Target, a DUF4351 domain-containing protein from Aphanizomenon (possibly a single domain of it): MKKSLKKDYNKENKGDCNRGLQQGLQQGEQQGESVLVLRQLTKRFGEIEFSMREKIKKLPTTELEILGESLLDFSQIQDLIDWLAVH

Starting binder, a 118-residue nanobody: QVQLVETGGGLVQPGGSLKLSCAASGSISSFLAVGWYRQAPGKQRELVATMFRSGPIISEDSVKGRFTISRDNAKNTVYLQMNSLKPEDTAVYYCNAEANYGRGRQYWGQGTQVTVSS

Computed backbone of the complex, before any changes:
Amino acid sequence: MKKSLKKDYNKENKGDCNRGLQQGLQQGEQQGESVLVLRQLTKRFGEIEFSMREKIKKLPTTELEILGESLLDFSQIQDLIDWLAVH
Amino acid sequence: QVQLVETGGGLVQPGGSLKLSCAASGSISSFLAVGWYRQAPGKQRELVATMFRSGPIISEDSVKGRFTISRDNAKNTVYLQMNSLKPEDTAVYYCNAEANYGRGRQYWGQGTQVTVSS
């Protein structure tokens, strides 16, 4: 009983700790990617409109990575607007 | 100086619908973008949907397919049709207008409460 309960407790604590660490790493990655993408867009087009910045801040990393590649092909701010409207 | 006044909020059951209106004191066709934001208790204000003068609409993923932004330039009014409402949609909803290039000013209404509860 005591040995089995201790094993289950340790397993649960390990699982929770690993899940929390992965969530923190994912959140940090998303935040870092959104900051970098916004800096790049701002460098190319100047200050980015408020609603576009807010949308970009909440994009998942998969979409931020696609945007990071796509922005290299943007030639005008309308390209960003159109991109965000379909993603 | 532009004034925005929201109406249409209220209490609604989950799964219900509401249509918000935002009357502007000036021409909305001259703004770069018009849209809706919301703020739930204890949370930061977040984008709901924005319609650009050029036509495209940007919206948050959580409302896509359920909320539709529209406007009537002749009435200087922006609308938000909200369908399939959920308790997590409970918030104060704010109308927003973003002015032209160079001056970058934003205009905000005072908000209308939407409460989704049994």

The site is mostly helical and draws on two stretches of the target, E47 to K58 and Q78 to H87. The binder's CDR2 lies against target M52, I81 and L84, while binder Y37, Q106 and W108 gather around target F50. Binder E46 and D61 form salt bridges with target K58 and K55, respectively. Numbering is sequential along each chain and follows no antibody scheme.

All structures and binding effects here are computed, and none is measured.

## Variant 1: F52N

Binder F52, in CDR2, rests against target E49, M52 and I81. Does F52N leave predicted binding unchanged?

No, it falls steeply, and the starting design remains the running best. The variant cannot be placed reliably on the target. Asparagine is small and polar, so it probably cannot cover the nonpolar methionine and isoleucine as an aromatic ring does.

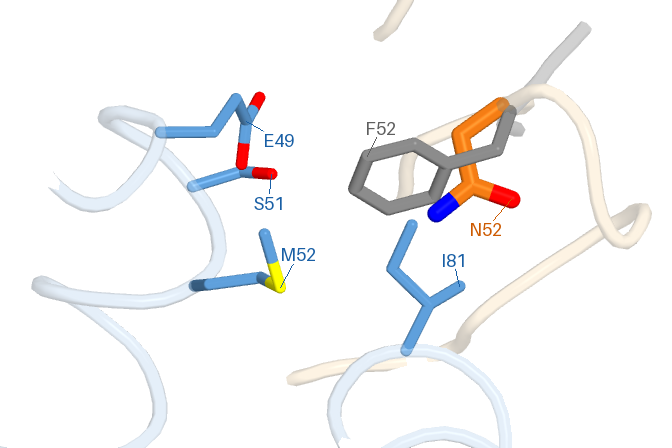
F52N overlaid on the earlier design's pose, with the old side chain in gray, the new one in orange, and target E49, S51, M52 and I81 in blue. Here and below, any dashes link polar atoms that lie close in one sampled model; the text counts only contacts that most of the models share.

## Variant 2: I58S

Binder I58, also in CDR2, lies against target K55 and L84. Does I58S represent an improvement in predicted binding?

No, it is a large regression, with no dependable binding geometry. Serine likely gives up hydrophobic contact with the leucine and the hydrocarbon stem of the lysine, leaving a hydroxyl in their midst.

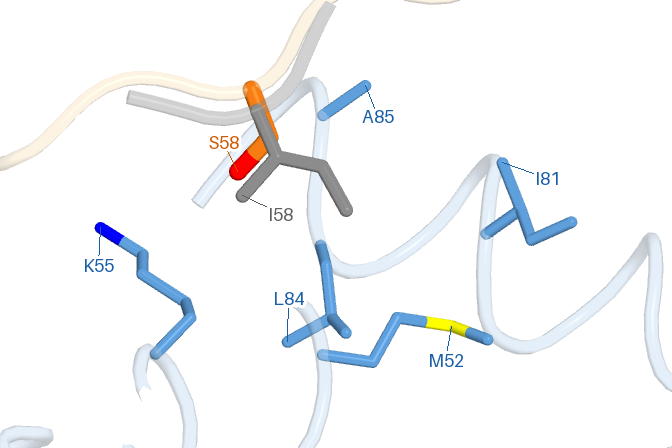
I58S overlaid on the earlier pose, beside target M52, K55, I81, L84 and A85.

## Variant 3: G104V

Binder G104, in CDR3, makes no lasting contact with the target. Does G104V lose or gain predicted affinity relative to the running best?

It gains, and G104V is carried forward. The valine settles against target E47. Nearby, binder E98 gains hydrogen bonds to the backbone and side chain of target S51 and no longer holds its charge close to target E49, while binder L32 loses its packing against that glutamate. Valine adds contact surface and restricts the backbone more than glycine, so it may also steady the loop in a better position.

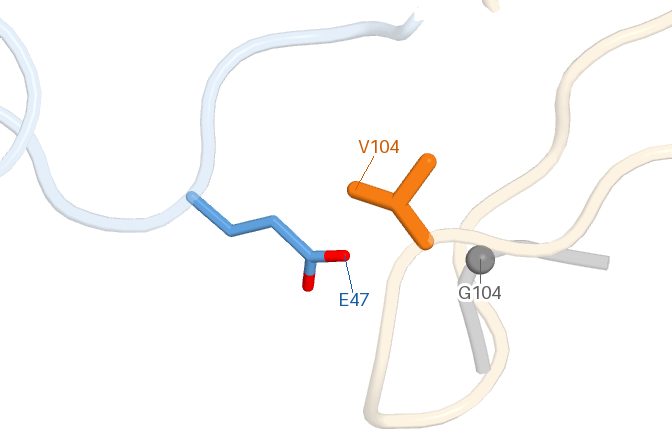
G104V beside target E47.

## Variant 4: I58L

I58L swaps the binder isoleucine touching target K55 and L84 for its isomer. Claim: this variant and the running best are predicted to bind about equally. True or false?

False; the variant is predicted to bind far worse, and its placement is uncertain. Leucine keeps the size and hydrophobicity but branches one carbon farther out, which suggests that shape matters here as well as nonpolar character.

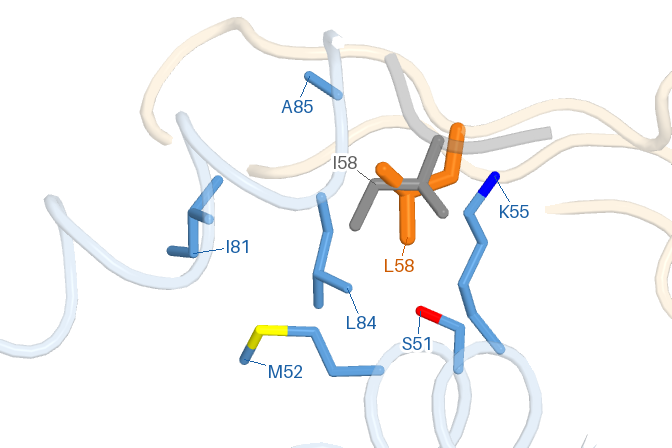
I58L among target S51, M52, K55, I81, L84 and A85.

## Variant 5: P56L

Binder P56, in CDR2, sits against target I81. Does P56L make this a better binder in the prediction?

No, a much worse one, with no trustworthy arrangement to inspect. Leucine is also nonpolar, but it is longer and lacks the ring that constrains the backbone. Proline may both shape the loop and supply a compact contact.

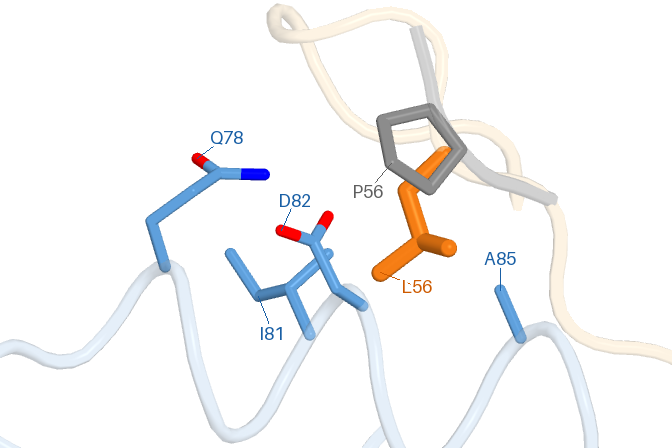
P56L overlaid on the earlier pose, near target Q78, I81, D82 and A85.

## Variant 6: V104N

Binder V104 leans on target E47 in the running best. Does V104N leave modelled binding unchanged?

No, it goes down. The asparagine only grazes target E49, and binder E98 again comes close to that residue's like charge. A hydrogen bond from binder K64 to the backbone of target H87 does not make up the difference. The polar amide seems a poor substitute for valine's packing.

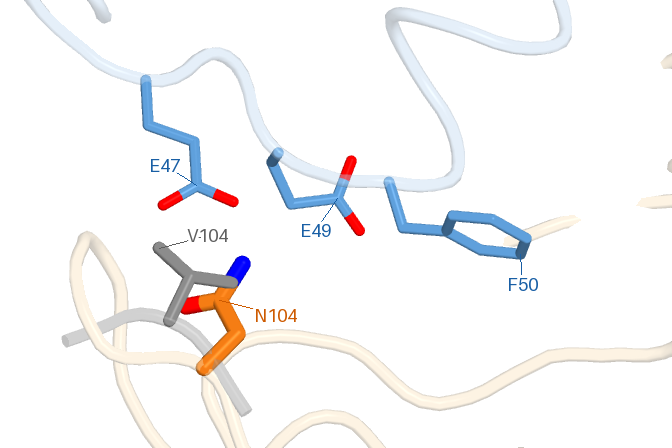
V104N with target E47, E49 and F50.

## Variant 7: T50K

Binder T50, in CDR2, fits against target S51. Is T50K an improvement in computed binding?

No, it is a severe regression, and the complex has no reliable geometry. A positive charge might look attractive with target E49 nearby, but lysine is probably too long for a close-fitting spot, and burying its charge would be costly.

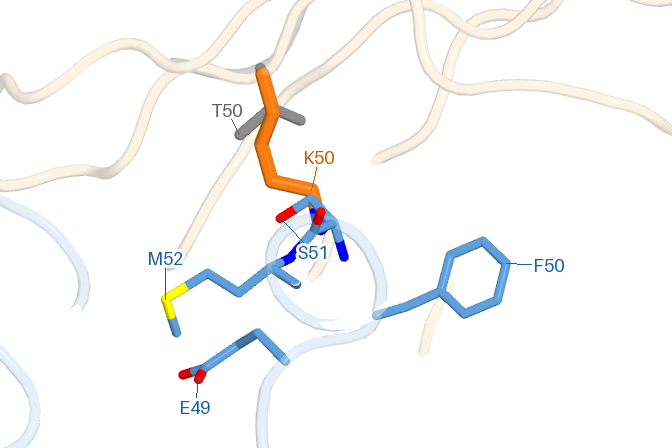
T50K overlaid on the earlier pose, with target E49, F50, S51 and M52.

## Variant 8: V104A

V104A trims the binder side chain resting on target E47 to a methyl group. Does the variant lose or gain predicted affinity?

It loses. Alanine makes only faint contact with target E47, and the other contacts hold. Being nonpolar is apparently not enough: the side chain seems to need valine's bulk to reach its partner.

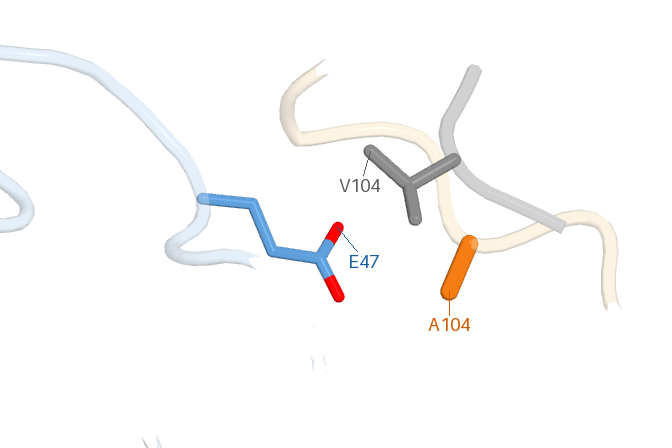
V104A beside target E47.

## Variant 9: I57F

Binder I57, in CDR2, just brushes target A85. Claim: the I57F variant and the running best bind about equally in the model. True or false?

False; modelled binding is far worse, and the variant finds no well-defined position. The slight original contact does not explain so large a loss. One possibility is that the bulky ring disturbs its neighbors, binder P56 and I58.

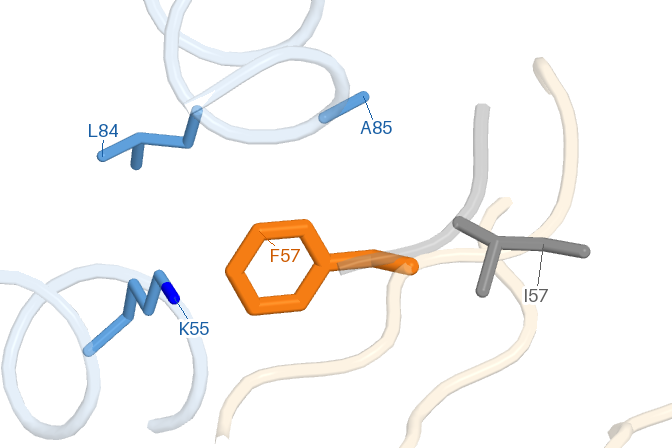
I57F overlaid on the earlier pose, near target K55, L84 and A85.

## Variant 10: Q106G

Binder Q106, in CDR3, lies against target F50. Is Q106G predicted to make a better binder?

No, a far worse one, whose contacts cannot be assigned with confidence. Although glutamine is polar, its methylene groups and flat amide can cover part of an aromatic ring. Glycine removes that cover and may loosen the loop as well.

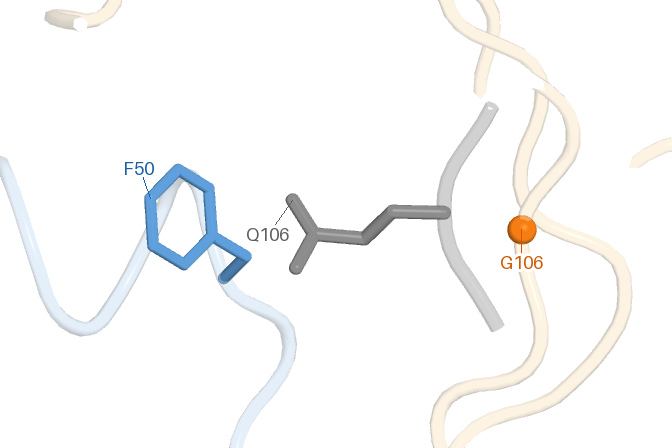
Q106G beside target F50.

## Variant 11: S54P

Binder S54, in CDR2, forms a hydrogen bond with target Q78. Does S54P leave predicted binding where it is?

No, it drops sharply, and no convincing pose emerges. Proline has neither a hydroxyl nor a backbone NH, and it limits the shapes a turn can take. The lost hydrogen bond, a distorted loop or both could be responsible.

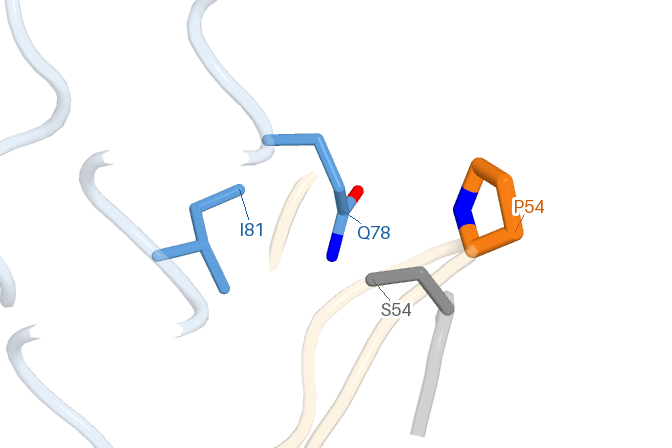
S54P with target Q78 and I81.

## Variant 12: T50G

T50G removes the binder side chain that meets target S51. Does it represent an improvement in modelled binding?

No, it is a major regression, leaving the binder's position in doubt. Glycine probably opens a gap and makes the strand more flexible. Since lysine also fares badly, the position appears to suit a side chain of about threonine's size.

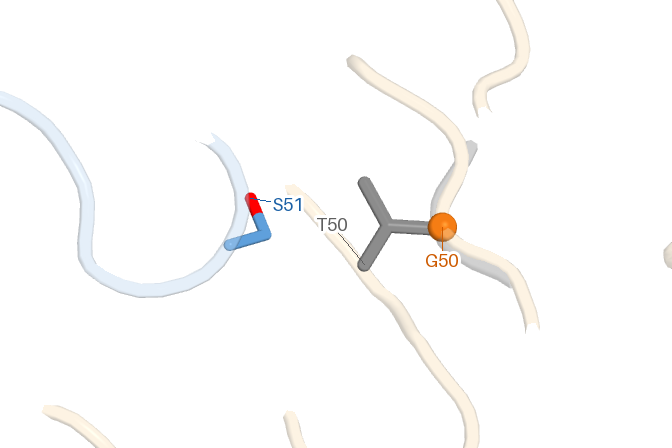
T50G overlaid on the earlier pose, beside target S51.

## Variant 13: I58M

I58M puts an unbranched, nonpolar chain where the binder's isoleucine meets target K55 and L84. Is affinity expected to rise or fall relative to the running best?

It is expected to fall a long way, and the variant has no reliable fit. Serine, leucine and methionine all lack isoleucine's branch at the beta carbon. That stiff, compact shape may be what fills the space and supports the binder's strand.

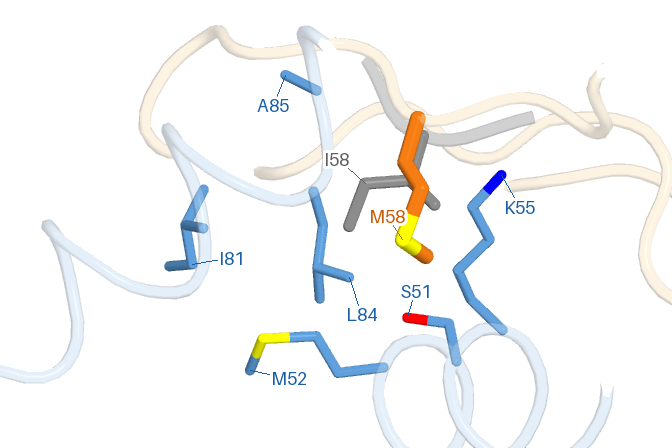
I58M among target S51, M52, K55, I81, L84 and A85.

## Variant 14: R103N

Binder R103, in CDR3, has only glancing contact with target E47. Claim: the R103N variant and the running best have about equal predicted affinity. True or false?

False; the variant is predicted to bind worse. The asparagine has no persistent target contact. Binder E98 loses its hydrogen bonds to target S51 and the backbone of target F50, and approaches the like charge of target E49. Binder L47 gains contact with target S51, and binder K64 bonds to the backbone of target H87, without offsetting the loss. Arginine may help indirectly, by positioning CDR3 or through attraction to this acidic patch.

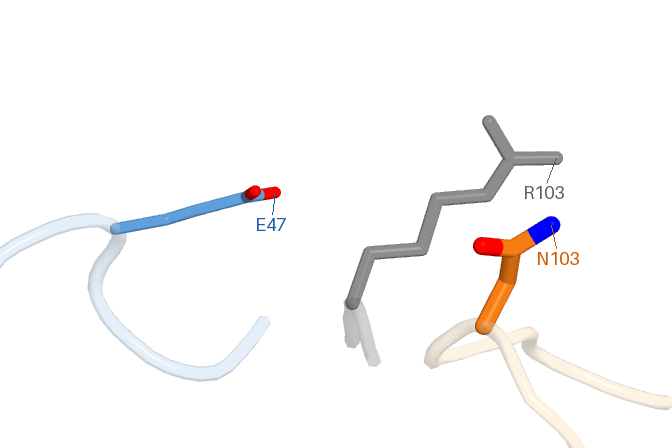
R103N beside target E47.

## Variant 15: P56A

P56A replaces the binder ring that touches target I81 with a methyl group. Does it make a better binder by computation?

No, a much worse one, lacking a settled pose. Crowding is an unlikely explanation for alanine. With both a larger and a smaller nonpolar residue doing poorly, the common cause is probably the loss of proline's ring and the backbone shape it enforces.

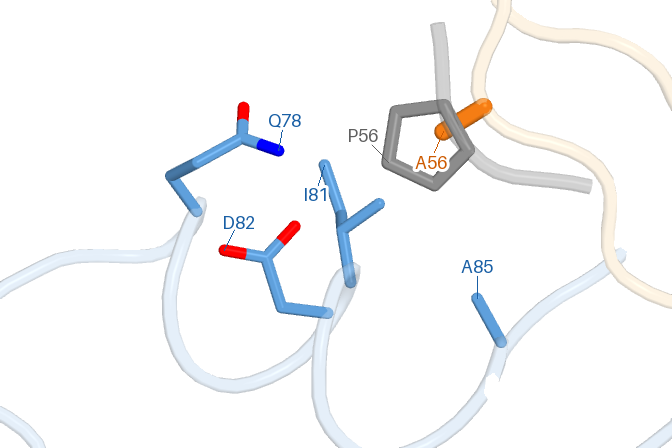
P56A near target Q78, I81, D82 and A85.

## Variant 16: V104S

V104S offers a small hydroxyl side chain where the binder's valine contacts target E47. Does it leave computed binding unchanged?

No, it goes down. Serine scarcely reaches target E47. As in V104N, binder K64 gains a hydrogen bond to the backbone of target H87, and binder E98 nears the like charge of target E49. Asparagine, alanine and serine all give up valine's packing, the likeliest shared reason for their losses.

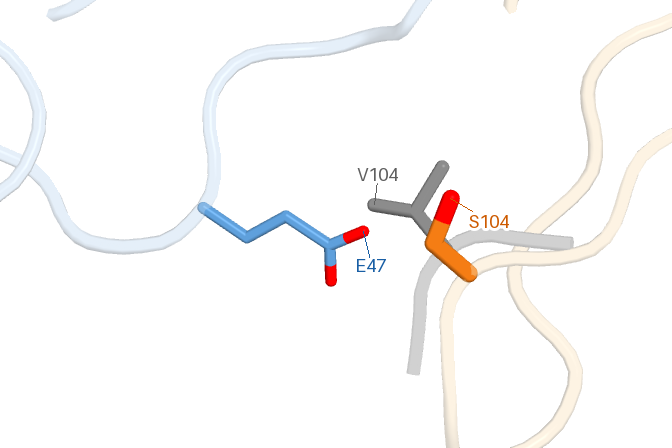
V104S beside target E47.

## Variant 17: L32S

Binder L32, in CDR1, only skims target E49 in the running best. Does L32S represent an improvement in predicted binding?

Yes, a large one, and the substitution is kept. The serine forms a hydrogen bond with target E49. Binder N100 also gains hydrogen bonds to target E49 and the backbone of target E47, and binder L47 comes against target S51. A hydroxyl suits a carboxylate better than leucine's hydrocarbon does, and the smaller side chain may give CDR3 room to close in.

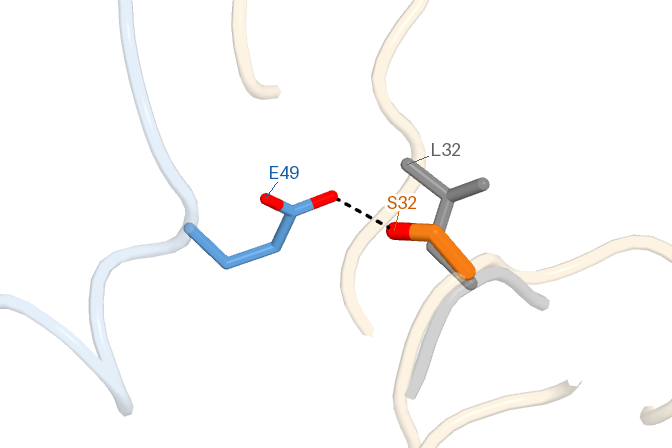
L32S beside target E49.

## What the predictions favor

The best design overall carries L32S/G104V and is predicted to bind far better than the start, with a confidently modelled interface.

Its sequence: QVQLVETGGGLVQPGGSLKLSCAASGSISSFSAVGWYRQAPGKQRELVATMFRSGPIISEDSVKGRFTISRDNAKNTVYLQMNSLKPEDTAVYYCNAEANYGRVRQYWGQGTQVTVSS

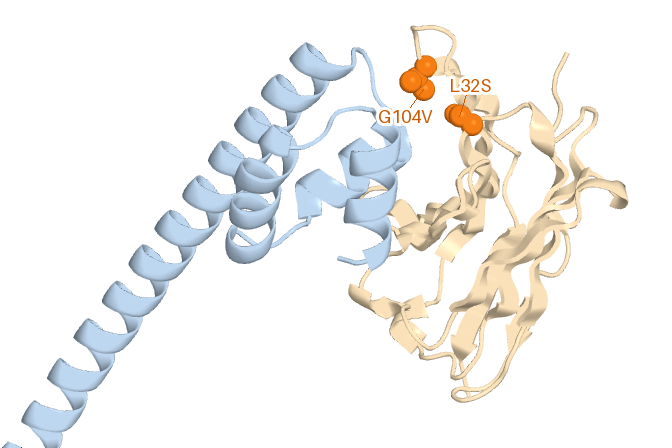
The whole final complex, with the target in pale blue, the binder in pale orange, and the side chains changed by L32S/G104V as orange spheres.

Against the nonpolar patch of target M52, I81 and L84, the predictions favor a precisely shaped CDR2: aromatic F52, the ring of P56 and beta-branched I58. Compact binder T50 meets target S51, and binder S54 bonds to target Q78. Every substitution tried in this loop is predicted to be very costly, even leucine for isoleucine.

Around target F50, they favor keeping the side chain of binder Q106. Binder Y37 and W108 share that contact, and binder E46 and D61 keep their salt bridges to target K58 and K55, though no variant tests these framework residues.

At the acidic edge formed by target E47 and E49, they favor a small hydrogen-bond donor at binder position 32, valine's branched bulk at 104 and arginine over asparagine at 103, with binder E98 and N100 supplying further hydrogen bonds. Both predicted gains arise here, at positions that previously make little or no contact, although I57F shows that a light contact is no guarantee of tolerance. The predictions argue against reshaping CDR2, cutting packed side chains down to glycine, and bringing the charge of binder E98 close to target E49.